The binder covered a patch of RelE, an addiction module toxin from Bacteroidota, where a helix bearing acidic and hydrophobic side chains lies beside β-strands.

Target sequence: MSYKIETIPVFDKQVKKLSKKHTSFKDDLTELALSLNEVPTQGIPLGNDCYKIRMAITSKGKGKSKGARLITHIYFSGEIIYMLYVFDKSEIENISPKKIKELLSYISR

Starting nanobody (VHH): QVQLVESGGGLVQAGGSLRLSCGASGTSASIDYFGWYRQASGKQRELVASILLSGRTNYADSVKGRFTISRDNAKNTVYLQMNSLKPEDTAVYYCKAAIFSRGVYEPYWGQGTQVTVSS

The two are predicted to dock like this:
């Protein structure tokens, strides 16, 4: 059973920003989304059914450790993966628990 | 509602060629992903080839060098050129499309087209 993937406006803004910077970014994100559709729980758990997933930015040529980080929230009973945030590791070291709670507040359920 | 219609299947002798087409209708959005999948009788559906909006492609090892995926973004259509066909290529071929639009990722499937390769 495939999980539905949804985003929030904050995530969409970040995708637009990173896609302008990195020519491969939309392709890289699309490939990860297809992977999540089949395997919804990936990455390091952050609490509140949120996960942090490493993603390569292929046009950077640096691999996953120096690429992007994707923050997901999994709504298991509804079989939905929310893509909450994405950032370039080189610009932001990590994301705070306070920011995660803020991002979760955009989910309507 | 997005609809996918496959065409170009049929019966062909081993060593022959077919070209499959799949058109997407019911959307003005760009299709972020097209994939061709196949399912032989009694087997699991498997990825044959895929192509992203940028043109990035991926192929199953069993078809590399024989099959070519391409797309026409203006027509929202994906193609699979199948050369040097073998009996083991016999299957129902399915088109998959995925759209990342309006905060939703939505996959869509065609109904399939039969390809039969006789020896």
């Amino acid at each position: 059973m495939s999980y539905k993937i949804e985003t929030i406006p904050v995530f969409d803004k970040q995708v637009k920003k990173l896609s302008k910077k990195h020519t491969s970014f939309k392709d890289d994100l699309t490939e990860l989304a297809l992977s999540l559709n089949e395997v919804p729980t990936q990455g390091i758990p952050l609490g509140n059914d949120c996960y942090k997933i490493r993603m390569a930015i292929t046009s950077k040529g640096k691999g996953k450790s120096k690429g992007a980080r994707l923050i997901t929230h999994i709504y298991f009973s509804g079989e939905i993966i929310y893509m909450l945030y994405v950032f370039d590791k080189s610009e932001i070291e990590n994301i705070s628990p306070k920011k995660i709670k803020e991002l979760l507040s955009y989910i309507s359920r | 509602q997005v609809q996918l219609v496959e065409s170009g299947g049929g019966l062909v002798q081993a060593g022959g060629s077919l070209r499959l087409s799949c058109g997407a209708s019911g959307t003005s959005a760009s299709i972020d992903y097209f994939g061709w999948y196949r399912q032989a009788s009694g087997k699991q559906r498997e990825l044959v080839a895929s192509i992203l909006l940028s043109g990035r492609t991926n192929y199953a090892d069993s078809v590399k060098g024989r099959f070519t995926i391409s797309r026409d973004n203006a027509k929202n259509t994906v193609y699979l050129q199948m050369n040097s066909l073998k009996p083991e290529d016999t299957a129902v071929y399915y088109c998959k499309a995925a759209i990342f639009s309006r905060g939703v990722y939505e996959p869509y499937w065609g109904q399939g087209t039969q390809v039969t390769v006789s020896s």

Residues are numbered sequentially along each chain, not by an antibody scheme. Every structure and outcome here reflects a prediction model's view of the interface, and none was measured in a laboratory.

At the start, the nanobody's CDR1 rested on target L34, and CDR2 faced the helix's acidic D27, D28 and E31. CDR3 paired, backbone to backbone, with the target strand at I5 and T7.

## Design 1: D32→N

With D32→N in CDR1, predicted affinity rose, and this became the working design. Both side chains only grazed target T30. Elsewhere, binder Y105 gained packing on target A33, while binder R56 lost its packing and salt bridge with target D27. Removing a negative charge near an acidic helix may have helped.

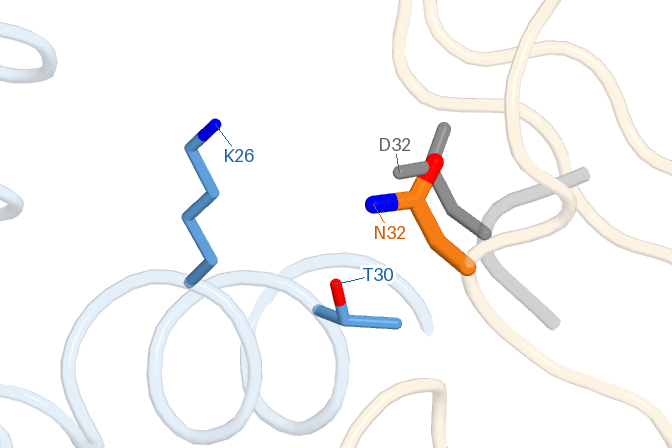
D32→N near target K26 and T30, with the old side chain gray, the new one orange and target residues blue. Dashes in these pictures mark polar contacts in a single prediction; the text goes by what most predictions agree on, which may be fewer bonds.

## Design 2: L52→I

The CDR2 mutation L52→I was predicted to bind far more weakly and was dropped. Leucine had lain against target D27 and E31. Isoleucine branches closer to the backbone and may have fitted poorly, but the modelled complex was too uncertain to show a cause.

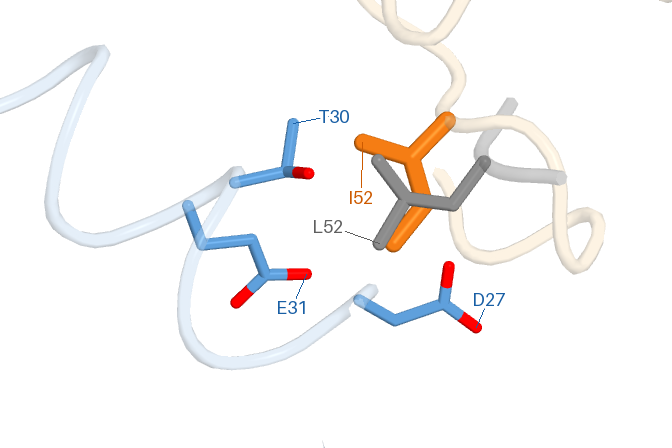
L52→I with target D27, T30 and E31.

## Design 3: Y105→W

Y105→W in CDR3 made a better predicted binder and was kept. Tryptophan retained the backbone hydrogen bond to target I5 and the packing on I5, A33 and L34, adding contact with T30 and a hydrogen bond to N37. Binder F100 also reached target A33. The larger ring probably bridged strand and helix more fully.

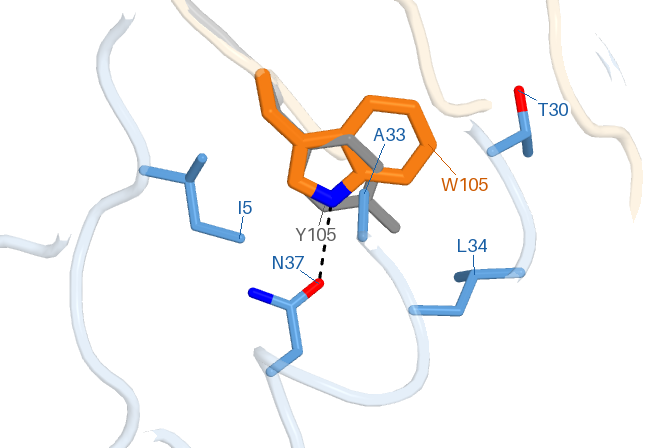
Y105→W with target I5, T30, A33, L34 and N37.

## Design 4: S54→L

Predicted affinity held steady with S54→L in CDR2, so serine stayed. Leucine kept the backbone hydrogen bond to target D27 but exchanged the side-chain bond for packing on S24 and D27. Binder R56 also settled against target D27 and E31. The gains and the loss apparently balanced.

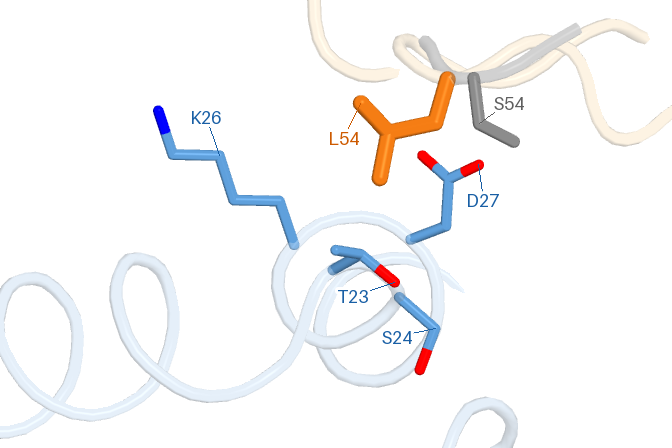
S54→L with target T23, S24, K26 and D27.

## Design 5: Y33→W

Y33→W in CDR1 was expected to give a weaker binder and was set aside. Tryptophan added target T30 to tyrosine's contact with L34, but binder F100 lost target A33. The bulkier ring may have disturbed neighbouring packing in this background.

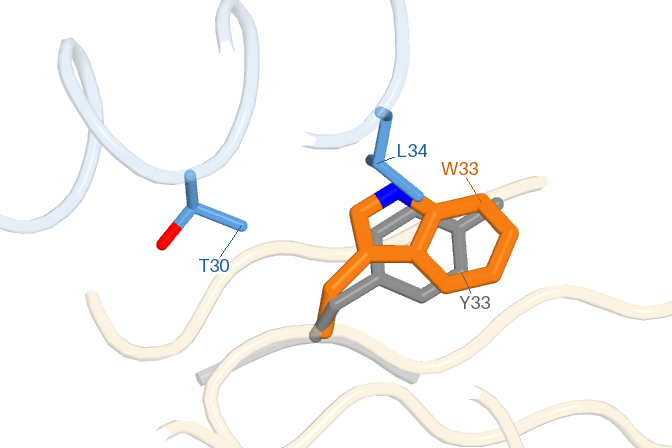
Y33→W with target T30 and L34.

## Design 6: W105→M

Predicted affinity fell with W105→M in CDR3, and tryptophan stayed. Methionine preserved the backbone bond and packing on target I5 and A33, but lost T30, L34 and N37. Binder F100 also left target L29, A33 and M83. New contacts elsewhere, including a hydrogen bond from binder N58 to target E31, apparently could not replace the broad ring.

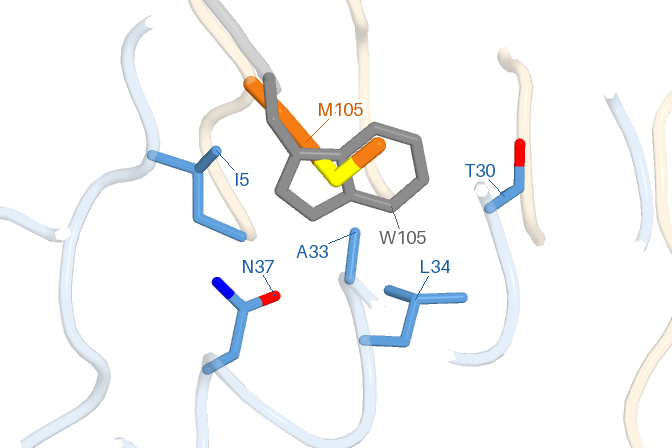
W105→M with target I5, T30, A33, L34 and N37.

## Design 7: N32→H

N32→H in CDR1 gave a far poorer predicted binder and was rejected. Asparagine by now packed against target T30, which histidine only brushed, and binder F100 lost target L29, A33 and M83. A ring may have been too bulky here.

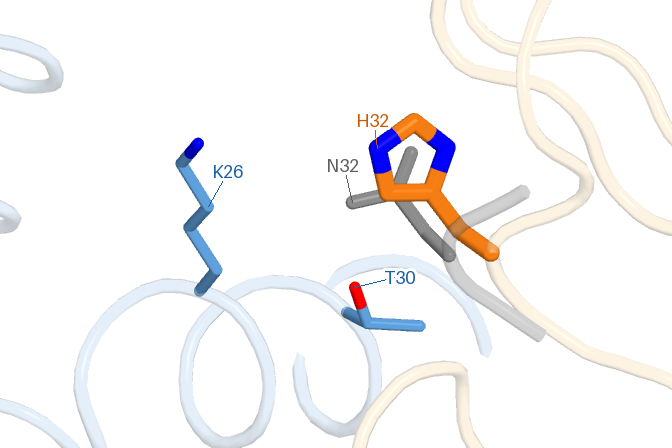
N32→H with target K26 and T30.

## Design 8: A98→L

The design carrying A98→L in CDR3 was predicted to bind far more tightly and became the working design. Alanine had made no lasting contact, whereas leucine reached target L34. Binder W105 took over target L29 and M83 from binder F100, which also left A33. The longer side chain plausibly filled a hydrophobic gap and helped reseat the loop.

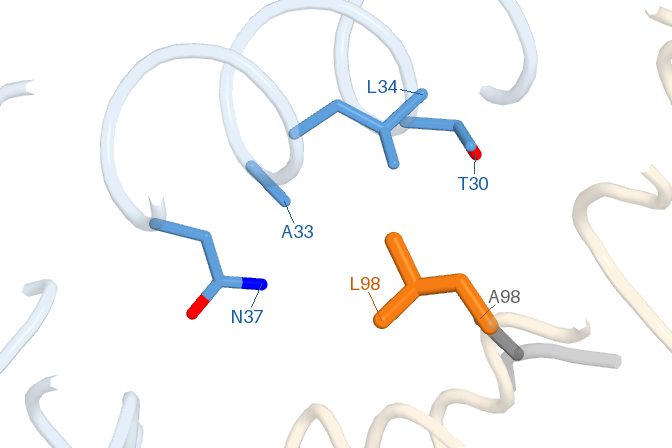
A98→L with target T30, A33, L34 and N37.

## Design 9: N32→Y

Predicted affinity fell sharply with N32→Y in CDR1, so asparagine remained. Both residues packed against target T30, and the contacts did not explain the loss. Together with histidine, the result suggested poor tolerance for rings at this position.

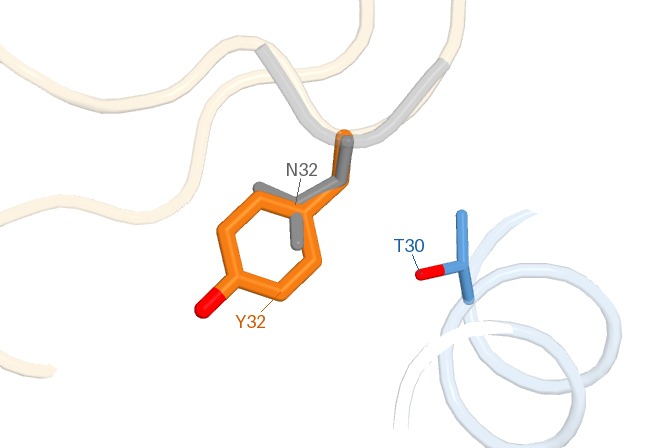
N32→Y with target T30.

## Design 10: P107→Y

P107→Y in CDR3 left predicted affinity about the same and was not adopted. Proline had only skimmed target N37. Tyrosine lay against target I5 and N37 and hydrogen-bonded to the backbone of A33. Losing proline's rigidity may have offset these additions.

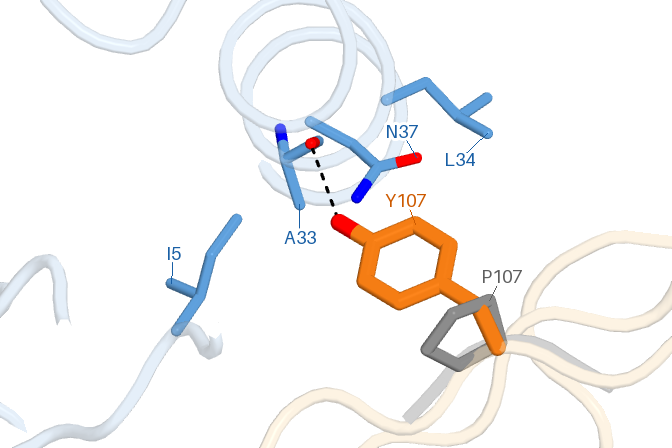
P107→Y with target I5, A33, L34 and N37.

## Design 11: N32→T, K96→L, W105→L

Combining N32→T in CDR1 with K96→L and W105→L in CDR3 produced a much poorer predicted binder, and none was kept. Threonine loosened the contact with target T30, while binder position 96 remained marginal to target L34. Binder L105 held target I5 but lost L29, T30, A33 and M83. That lost packing was a likely contributor, though this design could not separate the mutations.

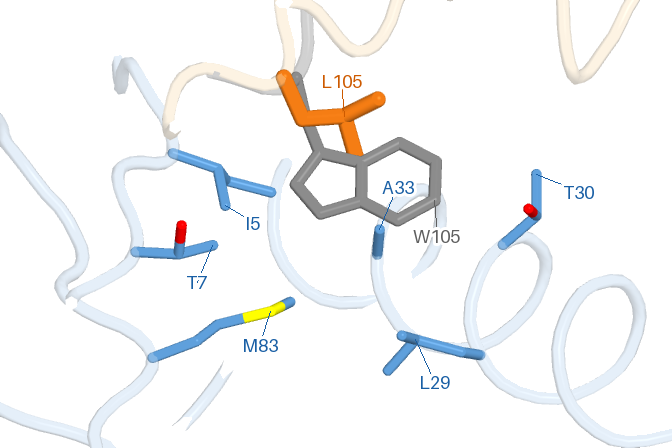
W105→L with target I5, T7, L29, T30, A33 and M83.

## Design 12: G103→S, W105→F, P107→E

With G103→S, W105→F and P107→E together in CDR3, the nanobody was predicted to bind more weakly, and the working design stood. Serine added packing on target T7 and a hydrogen bond to D12, and binder L53 gained a backbone bond to target D27. Phenylalanine lost target T30, while glutamate, like proline, hardly met N37. Either the smaller ring or the added charge could have been costly, but no mutation was isolated.

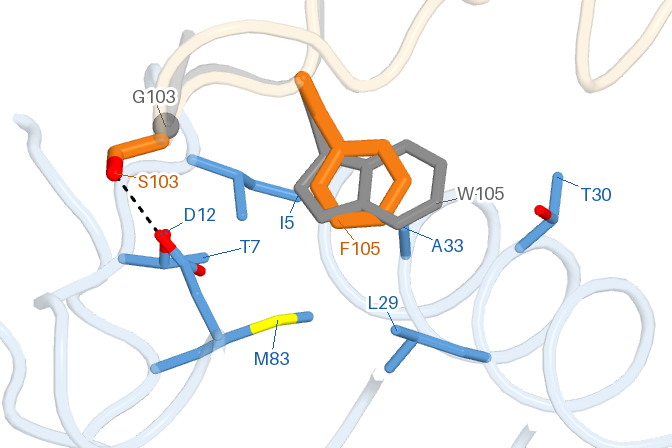
W105→F and G103→S with target I5, T7, D12, L29, T30, A33 and M83.

## Design 13: L53→V, S54→R, W105→Y

A weaker binder was expected from L53→V and S54→R in CDR2 plus W105→Y in CDR3, so all were discarded. Valine and arginine made backbone hydrogen bonds to target D27, with arginine packing there in place of serine's side-chain bond. Tyrosine lost target T30 and M83. The reduced ring coverage may have outweighed the CDR2 gains, although the effects were entangled.

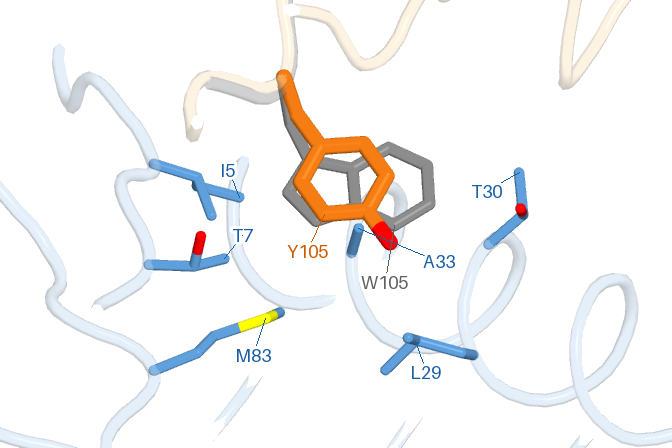
W105→Y with target I5, T7, L29, T30, A33 and M83.

## Design 14: Y33→S

Y33→S in CDR1 lowered predicted affinity, and tyrosine stayed. Serine still contacted target L34, and binder K96 gained a hydrogen bond to target N37. A small polar side chain probably covered the hydrophobic leucine less well than an aromatic ring.

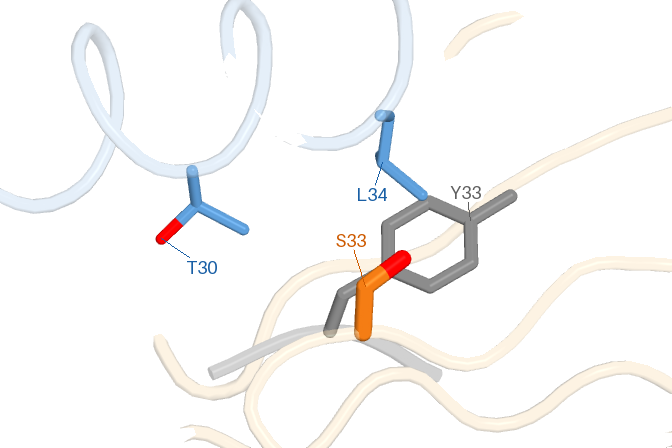
Y33→S with target T30 and L34.

## Design 15: S54→L, G103→S, E106→T

S54→L in CDR2, joined by G103→S and E106→T in CDR3, raised predicted affinity, and all three entered the working design. Leucine again traded a side-chain hydrogen bond for packing on target S24 and D27, and the backbones of binder L53 and L54 bonded to D27. Binder S103 kept glycine's backbone pairing with target T7, adding packing there and a hydrogen bond to D12.

Binder position 106 had no stable contact before or after, though removing its negative charge might have suited this acidic surface. No single mutation could be credited.

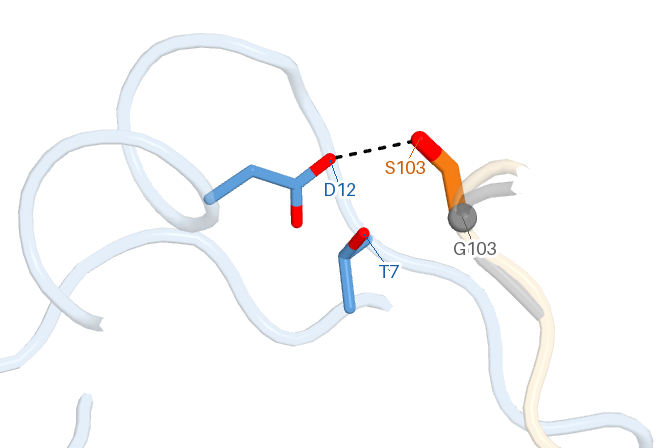
G103→S with target T7 and D12.

## Design 16: L54→S

The reversion L54→S in CDR2 was predicted to bind about as tightly, so leucine remained. Serine regained its hydrogen bond to target D27, while leucine's packing and the backbone bonds to D27 disappeared. Position 54 again appeared indifferent to this exchange, pointing to G103→S, E106→T or both as the source of the preceding gain.

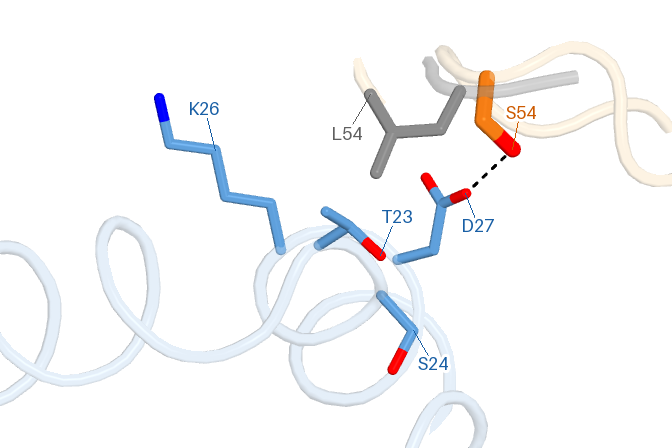
L54→S with target T23, S24, K26 and D27.

## Design 17: Y33→W

In the updated background, Y33→W in CDR1 left predicted affinity essentially unchanged and was not retained. Either ring rested on target L34. Binder L52 gained target T30, while binder L54 and R56 lost packing on target S24 and E31, respectively. Tryptophan's earlier penalty thus seemed to depend on the surrounding residues.

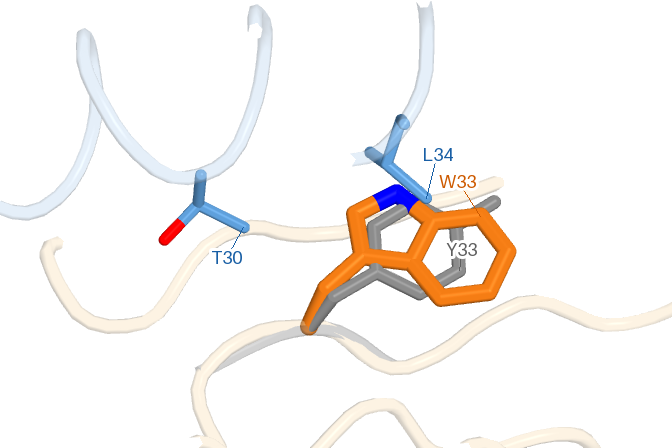
Y33→W with target T30 and L34.

## Design 18: W105→L

On its own, W105→L in CDR3 was expected to make a much weaker binder and was rejected. Leucine kept the backbone bond and packing with target I5 but gave up L29, T30, A33 and M83. Binder N32 also lost its packing on target T30. This mutation alone could account for a fall like that of design 11, probably because leucine could not span from strand to helix.

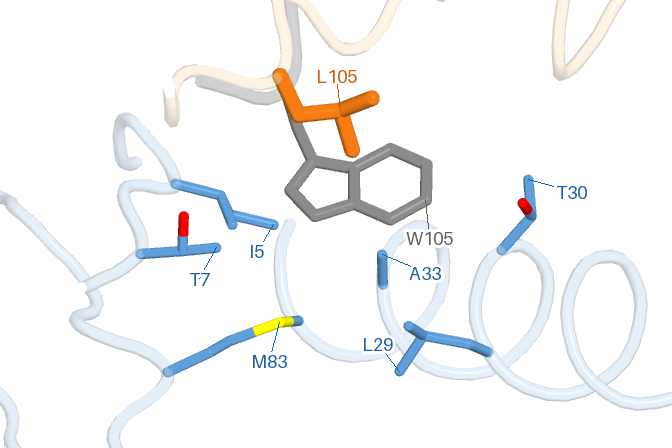
W105→L with target I5, T7, L29, T30, A33 and M83.

## Design 19: L53→I

L53→I in CDR2 gave a comparable predicted binder, and leucine stayed. Both residues hydrogen-bonded to target D27 through the backbone, which may explain why the side chain mattered little. Binder L54 picked up contact with target K26 without evident benefit.

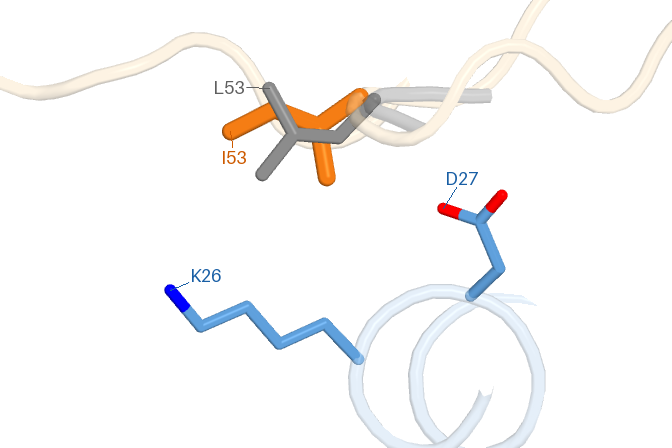
L53→I with target K26 and D27.

## The resulting nanobody

The best overall was design 15, carrying D32→N, S54→L, A98→L, G103→S, Y105→W and E106→T. It was predicted to bind far more tightly than the starting nanobody, and its interface was modelled with confidence.

Final sequence: QVQLVESGGGLVQAGGSLRLSCGASGTSASINYFGWYRQASGKQRELVASILLLGRTNYADSVKGRFTISRDNAKNTVYLQMNSLKPEDTAVYYCKALIFSRSVWTPYWGQGTQVTVSS

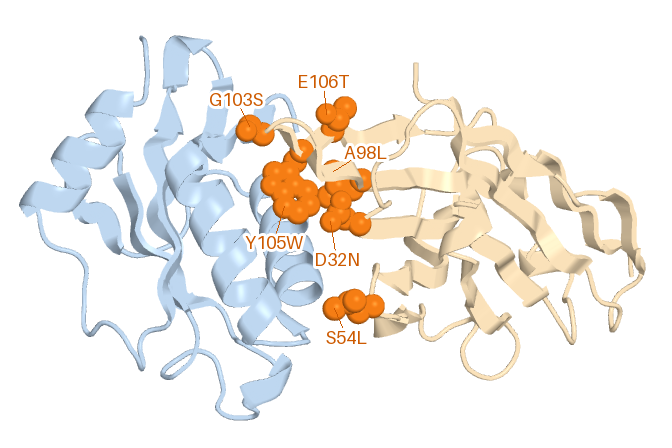
The whole final complex, with the target pale blue, the binder pale orange and side chains that differ from the start as orange spheres.

## What this target wants from a binder

The predictions favored a CDR3 that paired with target I5 and T7 through its backbone and covered the adjoining hydrophobic surface. Tryptophan at binder 105 spanned target I5, L29, T30, A33 and M83. Leucine at binder 98, the largest single gain, covered target L34 alongside an aromatic residue at binder 33. Binder S103, bonded to target D12, and binder T106 were favored together.

Along the helix, the predictions favored asparagine at binder 32 and leucine at 52. Binder R56 formed salt bridges with target D28 and E31 but was never varied, while binder positions 53 and 54 tolerated the single exchanges tried.

The changes to avoid were smaller side chains at binder 105, rings at 32, serine at 33 and isoleucine at 52. Extra contacts alone, as with tyrosine at 107, did not guarantee higher predicted affinity.